Interviewer: The target is an N-acetyltransferase domain-containing protein: MKFKVRVGNINDASSITRIYNQGIEDRIATLETRLRNEKDMTEWLTNREERYKVIVIEDDDNIIYGWASINVFNSRCCYSGVGDISIYIGREHRGKGVGKILLNALLHVAKEQDFHKLVLSTFDFNKVGHKLYKALGFREVGTYMEQGILDGKFVNITVMEKLL

The starting binder is a nanobody, numbered sequentially along its chain: EVQLVESGGGLVQAGGSLRLSCAASGFFLHAMRKYWYRQAPGKEREWVAAISSKGNTEYADSVKGRFTISRDNSKNTVYLQMNSLKPEDTAVYYCNVKFQYRPEDTEEYWGQGTQVTVSS

The predicted pose of the binder on its target:
């Protein structure tokens, strides 16, 4: 199977929404518990500056397997060189090396867009994510104990970073 | 420190023109969706115009064809050119910016407002 990574566009909104909602349902990537509709995700996609790319990974049949984004880390100008990243892989496509291909592509896009550093936050219990990020050279900065609430329970949040 | 500061309001005769400015400091305005709102005495605040981070513009029906929203990213400023002003355009005009990090995260800022008074 051959994968292609490309910049996502408005026509990908349905697939991006579905995959994001799978991440919400599976409690693996976000503290958000409310599912998003395609309209909200379309607005999110269209309101982004070009520098803050959303990319998708698709197979030869143009089936979207996952998506990733570079987000503003902090709106203050002094942080403009730092990007916050998100990565989501469709439920049926997880654990198959797709995330590594997508994250590696995101690193290249980030360099092209003049970011010098990427950061991310992930659940402490998300061991698959931790392995993926470490494999691509992210280091663990630390873990905030009981930082968030998910389904009425405190969760630990691990912060990771990579200099580009 | 984040600030939005509106300017350019004043008293103008019906049919006249004004240009409002909203200068931001501490933020990348170009990464945000930018809005103008207005609030007339005794009325609820209403949306007037929007410009997206990509430059796409939208207008309320009541101002379409008369008002133009624009931006200068190098000056971190958004503008509202108001032509053919009517007494019903009298209001305090507010600059508003909204910013989404991730799909679930939104940050919003408002200016203090600038008074526009259109005399008949």

Designer: All structures and binding effects here are computed estimates that experiments would have to confirm.

Interviewer: Is predicted binding better after Y to G at position 101, in the binder's CDR3?

Designer: Better, yes. Glycine gives up tyrosine's packing on target V72 but keeps the backbone hydrogen bonds to target W44 and R48. Binder R33 gains a salt bridge with target E49, and binder Q100 a hydrogen bond to E49's backbone. Removing the ring may let the loop settle better. This design becomes the parent.

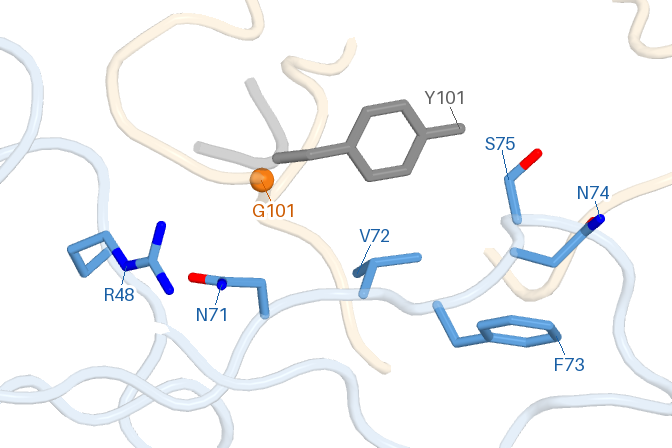
Y to G at position 101 near target R48 and V72, with the old side chain gray, the new residue orange and the target blue. Only one of the repeated predictions is pictured each time, with dashes for its possible hydrogen bonds; the text goes by what most predictions agree on, which may be fewer bonds.

Interviewer: Against that parent, does G to D at position 101 improve predicted binding?

Designer: No, it declines sharply, so G101 stays. There is no reliable pose from which to read contacts. Possibly this spot needs glycine's small size or backbone freedom, and accommodates a charge poorly.

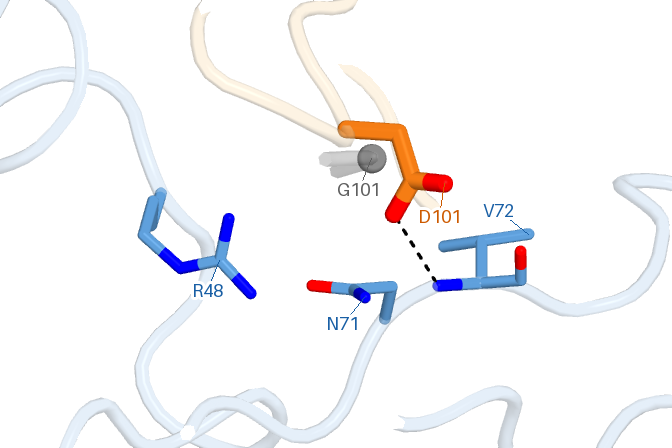
G to D at position 101, with target R48, N71 and V72.

Interviewer: After F to V at position 28, in CDR1, is the binder expected to hold more or less tightly?

Designer: Apparently neither. Valine packs against target C77 as phenylalanine does, so the ring seems dispensable. Binder Y109 also picks up contact with target S75, but the parent keeps F28.

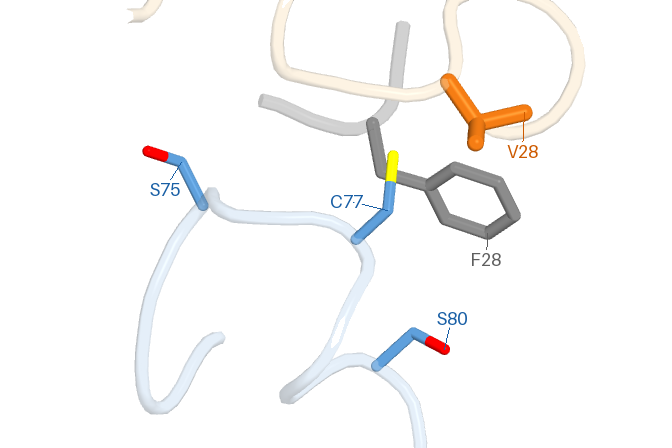
F to V at position 28, with target S75, C77 and S80.

Interviewer: Say we put F to M at position 99, in CDR3. Predicted gain, loss or no real change?

Designer: Gain. Phenylalanine rests on target V72, whereas methionine rests on S75. A flexible hydrophobic chain may fit here better than a rigid ring, even though binder R33 loses a backbone hydrogen bond to target E49. M99 joins G101 in the parent.

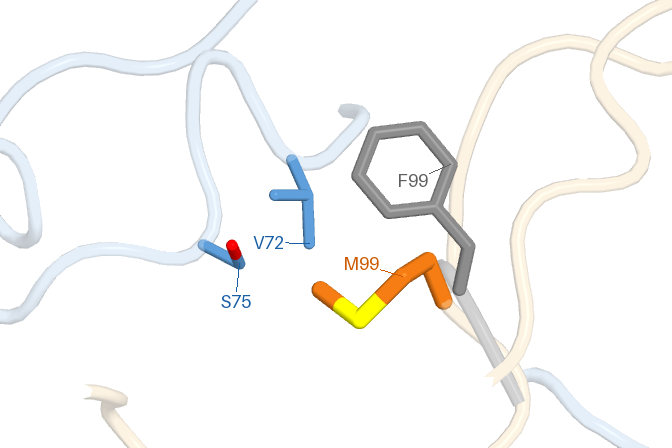
F to M at position 99, with target V72 and S75.

Interviewer: Is modelled binding better after Q to L at position 100, next door?

Designer: No, it's far worse. Glutamine packs against target N47, R48, E49 and Y52, and its side chain hydrogen-bonds to E49's backbone. Leucine retains most of the packing and the backbone pairing with target V72, but cannot make that side-chain bond, which probably matters. Binder R33 regains its backbone bond to E49 without rescuing the design.

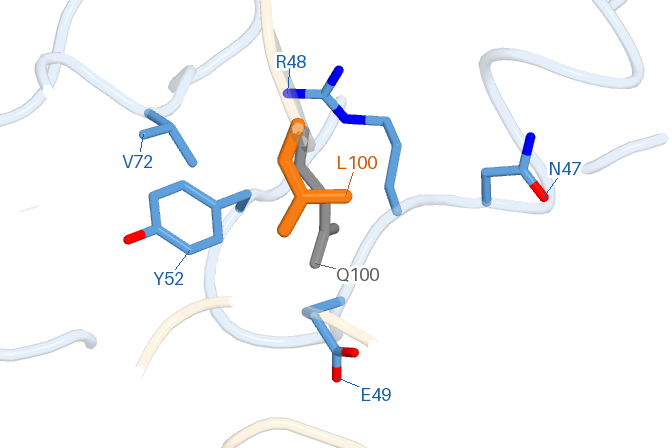
Q to L at position 100, with target N47, R48, E49, Y52 and V72.

Interviewer: Compared with the parent, does Q to I at position 100 improve computed binding?

Designer: No, it declines. Isoleucine packs only on target N47 and R48, losing the bonds to E49 and V72, while binder R33 again recovers its backbone bond. The contacts don't explain why leucine fares worse still.

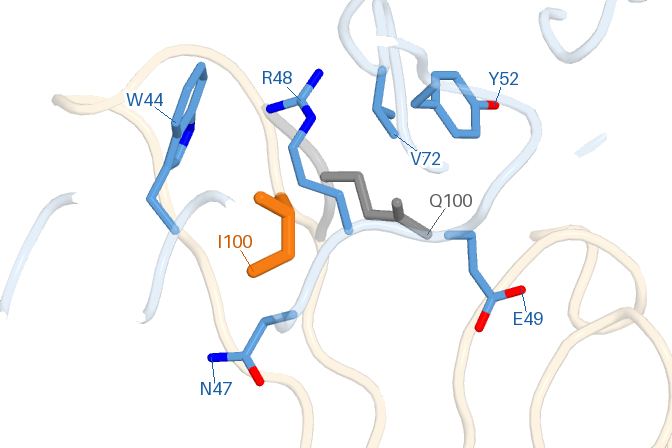
Q to I at position 100, with target N47, R48, E49 and V72.

Interviewer: With Q to Y at position 100, is the predicted grip tighter or looser?

Designer: Looser, it seems. Tyrosine lies against target W44, N47 and R48, with a backbone bond to R48, but loses the bonds to E49 and V72. Binder R33 stops packing on E49, and binder Y35 loses its hydrogen bond to N47. All three replacements lack glutamine's bond to the E49 backbone, suggesting a need for its well-placed amide. Q100 stays.

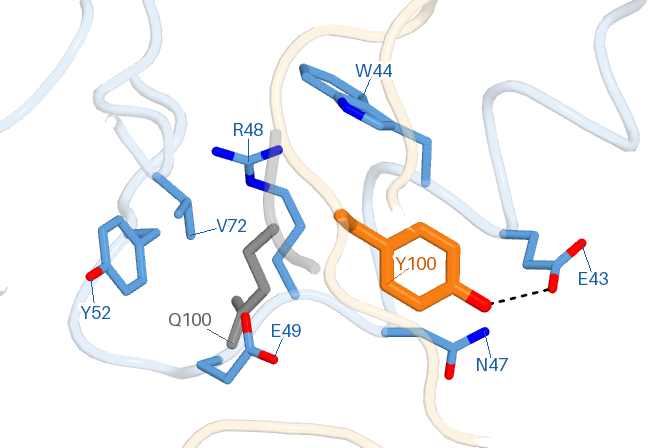
Q to Y at position 100, with target W44, N47, R48 and E49.

Interviewer: Suppose we make A to Y at position 31, in CDR1. What is the forecast?

Designer: A large gain. Alanine only grazes target E49 and Y52, while tyrosine reaches R51 and packs against it. Aromatic rings suit arginine's long chain and flat, charged tip, which may explain the benefit. Binder G26 also regains a backbone hydrogen bond with target C77. The parent now carries Y31.

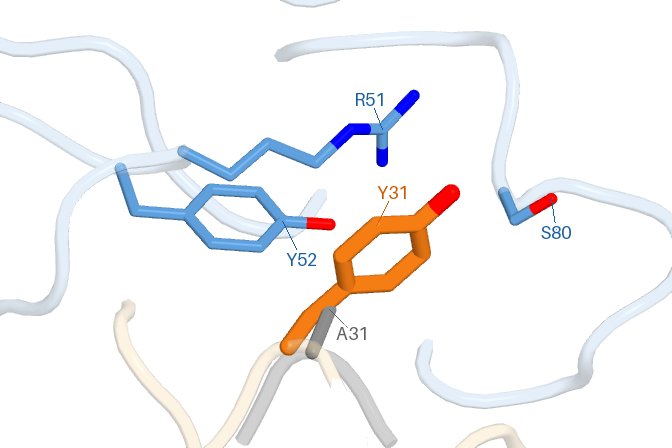
A to Y at position 31, with target R51, Y52 and S80.

Interviewer: Is predicted binding better after E to D at position 104, in CDR3?

Designer: Not better; about the same. The shorter acid keeps the hydrogen bond to target T30, loses the one to Y20 and still sits near the like-charged E32. Binder Q100 loses packing on target N47, and binder R102 its bond to target S121. These losses seem tolerable, but E104 stays.

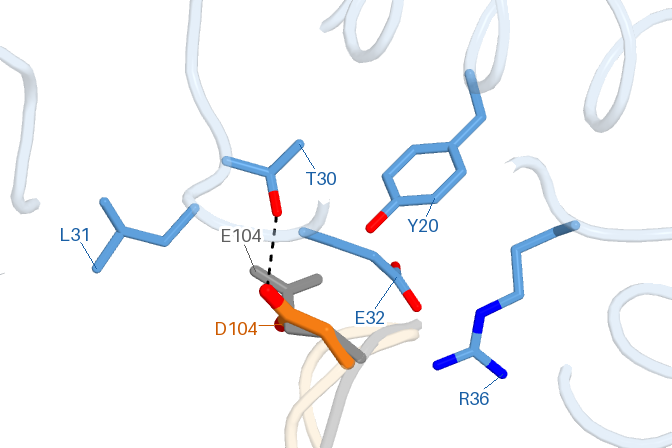
E to D at position 104, with target Y20, T30 and E32.

Interviewer: Relative to the parent, does Y to Q at position 31 improve expected binding?

Designer: No, it falls, so Y31 remains. Glutamine still packs on target R51, while binder K54 stops packing on target E50. Merely reaching R51 appears insufficient; the broad ring probably makes the better contact.

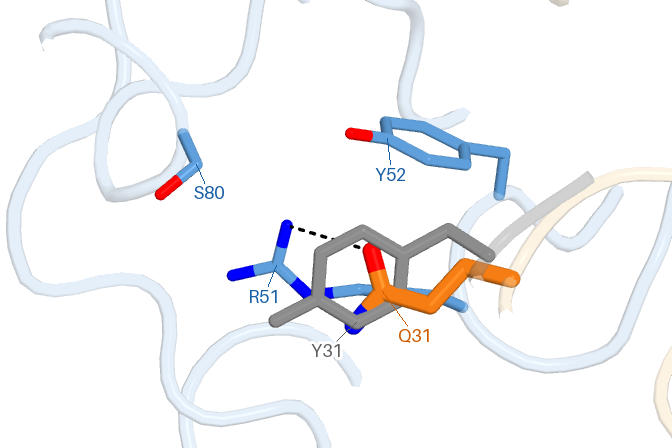
Y to Q at position 31, with target R51, Y52 and S80.

Interviewer: After K to D at position 54, in CDR2, is modelled binding stronger or weaker?

Designer: Apparently neither. Lysine's packing and salt bridge with target E50 disappear, and aspartate sits near the negative E49. That sounds costly, but water may screen these charges. The parent keeps K54.

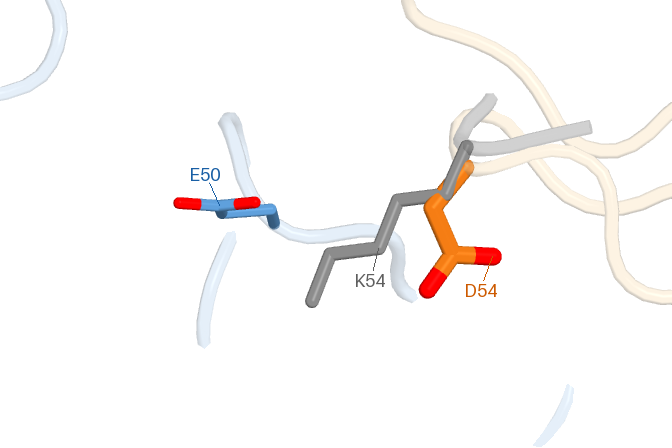
K to D at position 54, with target E50.

Interviewer: Say we introduce P to F at position 103, in CDR3. Predicted gain, loss or neither?

Designer: Loss. Proline nestles among target Y20, M41, W44 and W67, with a backbone hydrogen bond to R36. Phenylalanine adds packing on R36 and D40 but loses W67 and that bond. Binder K98 and Q100 lose their backbone bonds to target N47 and R48, respectively, though Q100 and R102 find new contacts. The bulkier ring probably shifts the loop, so P103 stays.

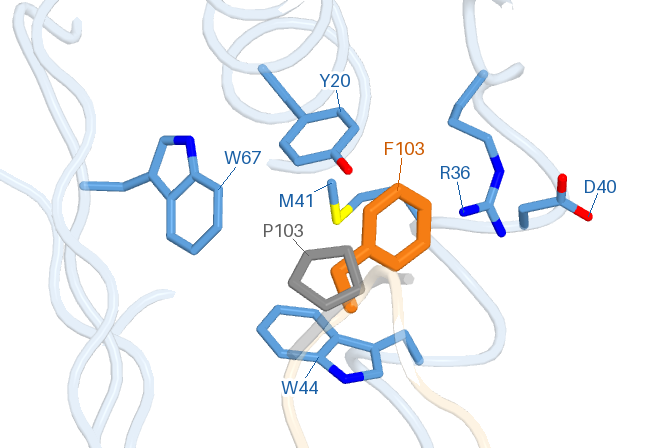
P to F at position 103, with target Y20, R36, M41, W44 and W67.

Interviewer: Is computed binding better after Y to T at position 109, also in CDR3?

Designer: Not better; essentially unchanged. Tyrosine hydrogen-bonds to target S75, while threonine makes no lasting contact, so that bond seems to contribute little. The parent keeps Y109.

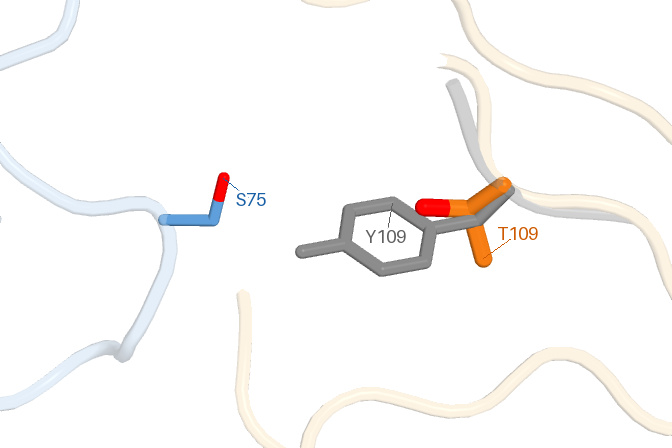
Y to T at position 109, with target S75.

Interviewer: Does F to N at position 28 improve on the parent's predicted binding?

Designer: No, it's on a par. Phenylalanine packs on target C77 and S80, and asparagine only brushes C77. As with valine, this suggests a permissive position. F28 remains.

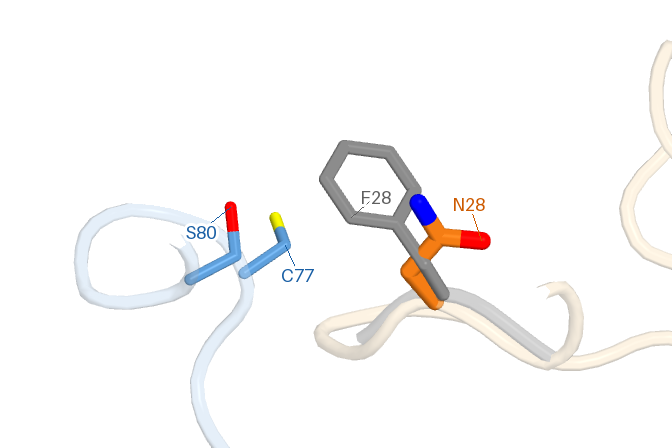
F to N at position 28, with target C77 and S80.

Interviewer: After G to D at position 26, in CDR1, should we expect tighter or looser binding?

Designer: Neither, it seems. Aspartate keeps the backbone bond with target C77 and adds packing and a salt bridge with R76. The cost of shedding water may cancel the attraction. G26 stays.

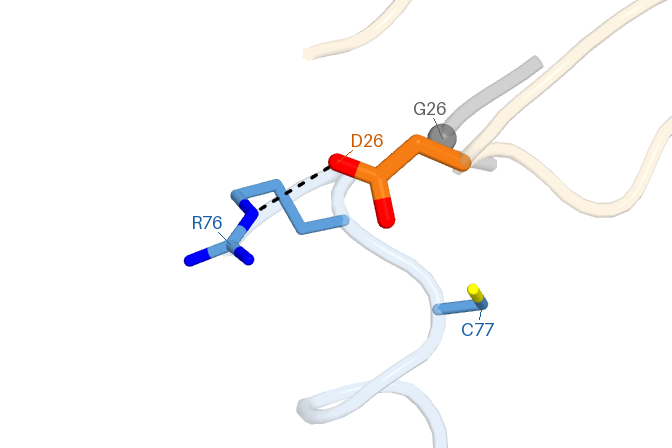
G to D at position 26, with target R76 and C77.

Interviewer: Suppose we make S to H at position 52, in CDR2. Predicted gain, loss or no real change?

Designer: No real change. Serine hardly reaches target E49, while histidine packs on it and forms a hydrogen bond. Binder R33 gains a bond to the backbone of target T46, and binder Q100 loses packing on N47. The added contacts bring no evident benefit, so S52 stays.

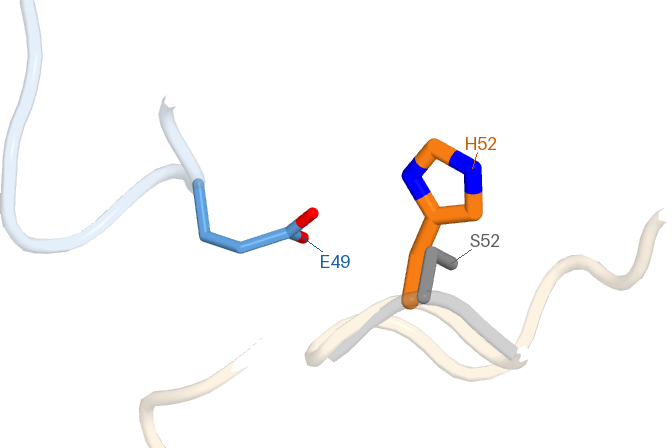
S to H at position 52, with target E49.

Interviewer: Which design comes out best overall?

Designer: The one with three substitutions: Y to G at position 101, F to M at 99 and A to Y at 31. It is predicted to bind far better than the start, with a confidently modelled interface.

Its sequence is: EVQLVESGGGLVQAGGSLRLSCAASGFFLHYMRKYWYRQAPGKEREWVAAISSKGNTEYADSVKGRFTISRDNSKNTVYLQMNSLKPEDTAVYYCNVKMQGRPEDTEEYWGQGTQVTVSS

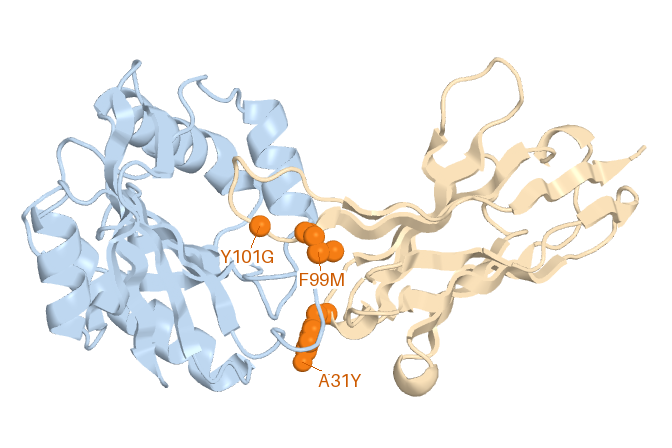
The final complex, with the target pale blue, the binder pale orange and the changed side chains as orange spheres.

Interviewer: What does this target want from a binder?

Designer: The predictions favor a closely fitted CDR3: flexible methionine at 99 against target S75, glutamine at 100 bonding to the E49 backbone, glycine at 101 bonding to W44 and R48, and compact proline at 103 in the largely aromatic pocket. In CDR1, they favor tyrosine at 31 against target R51.

Binder R33 and R102 form salt bridges with target E49 and D84, though neither is tested by substitution. Binder positions 26, 28, 52, 54, 104 and 109 tolerate the changes tried, and extra polar contacts there bring no predicted gain. The models argue against aspartate at 101, hydrophobic or aromatic replacements at 100, a bulky ring at 103, and giving up the ring at 31.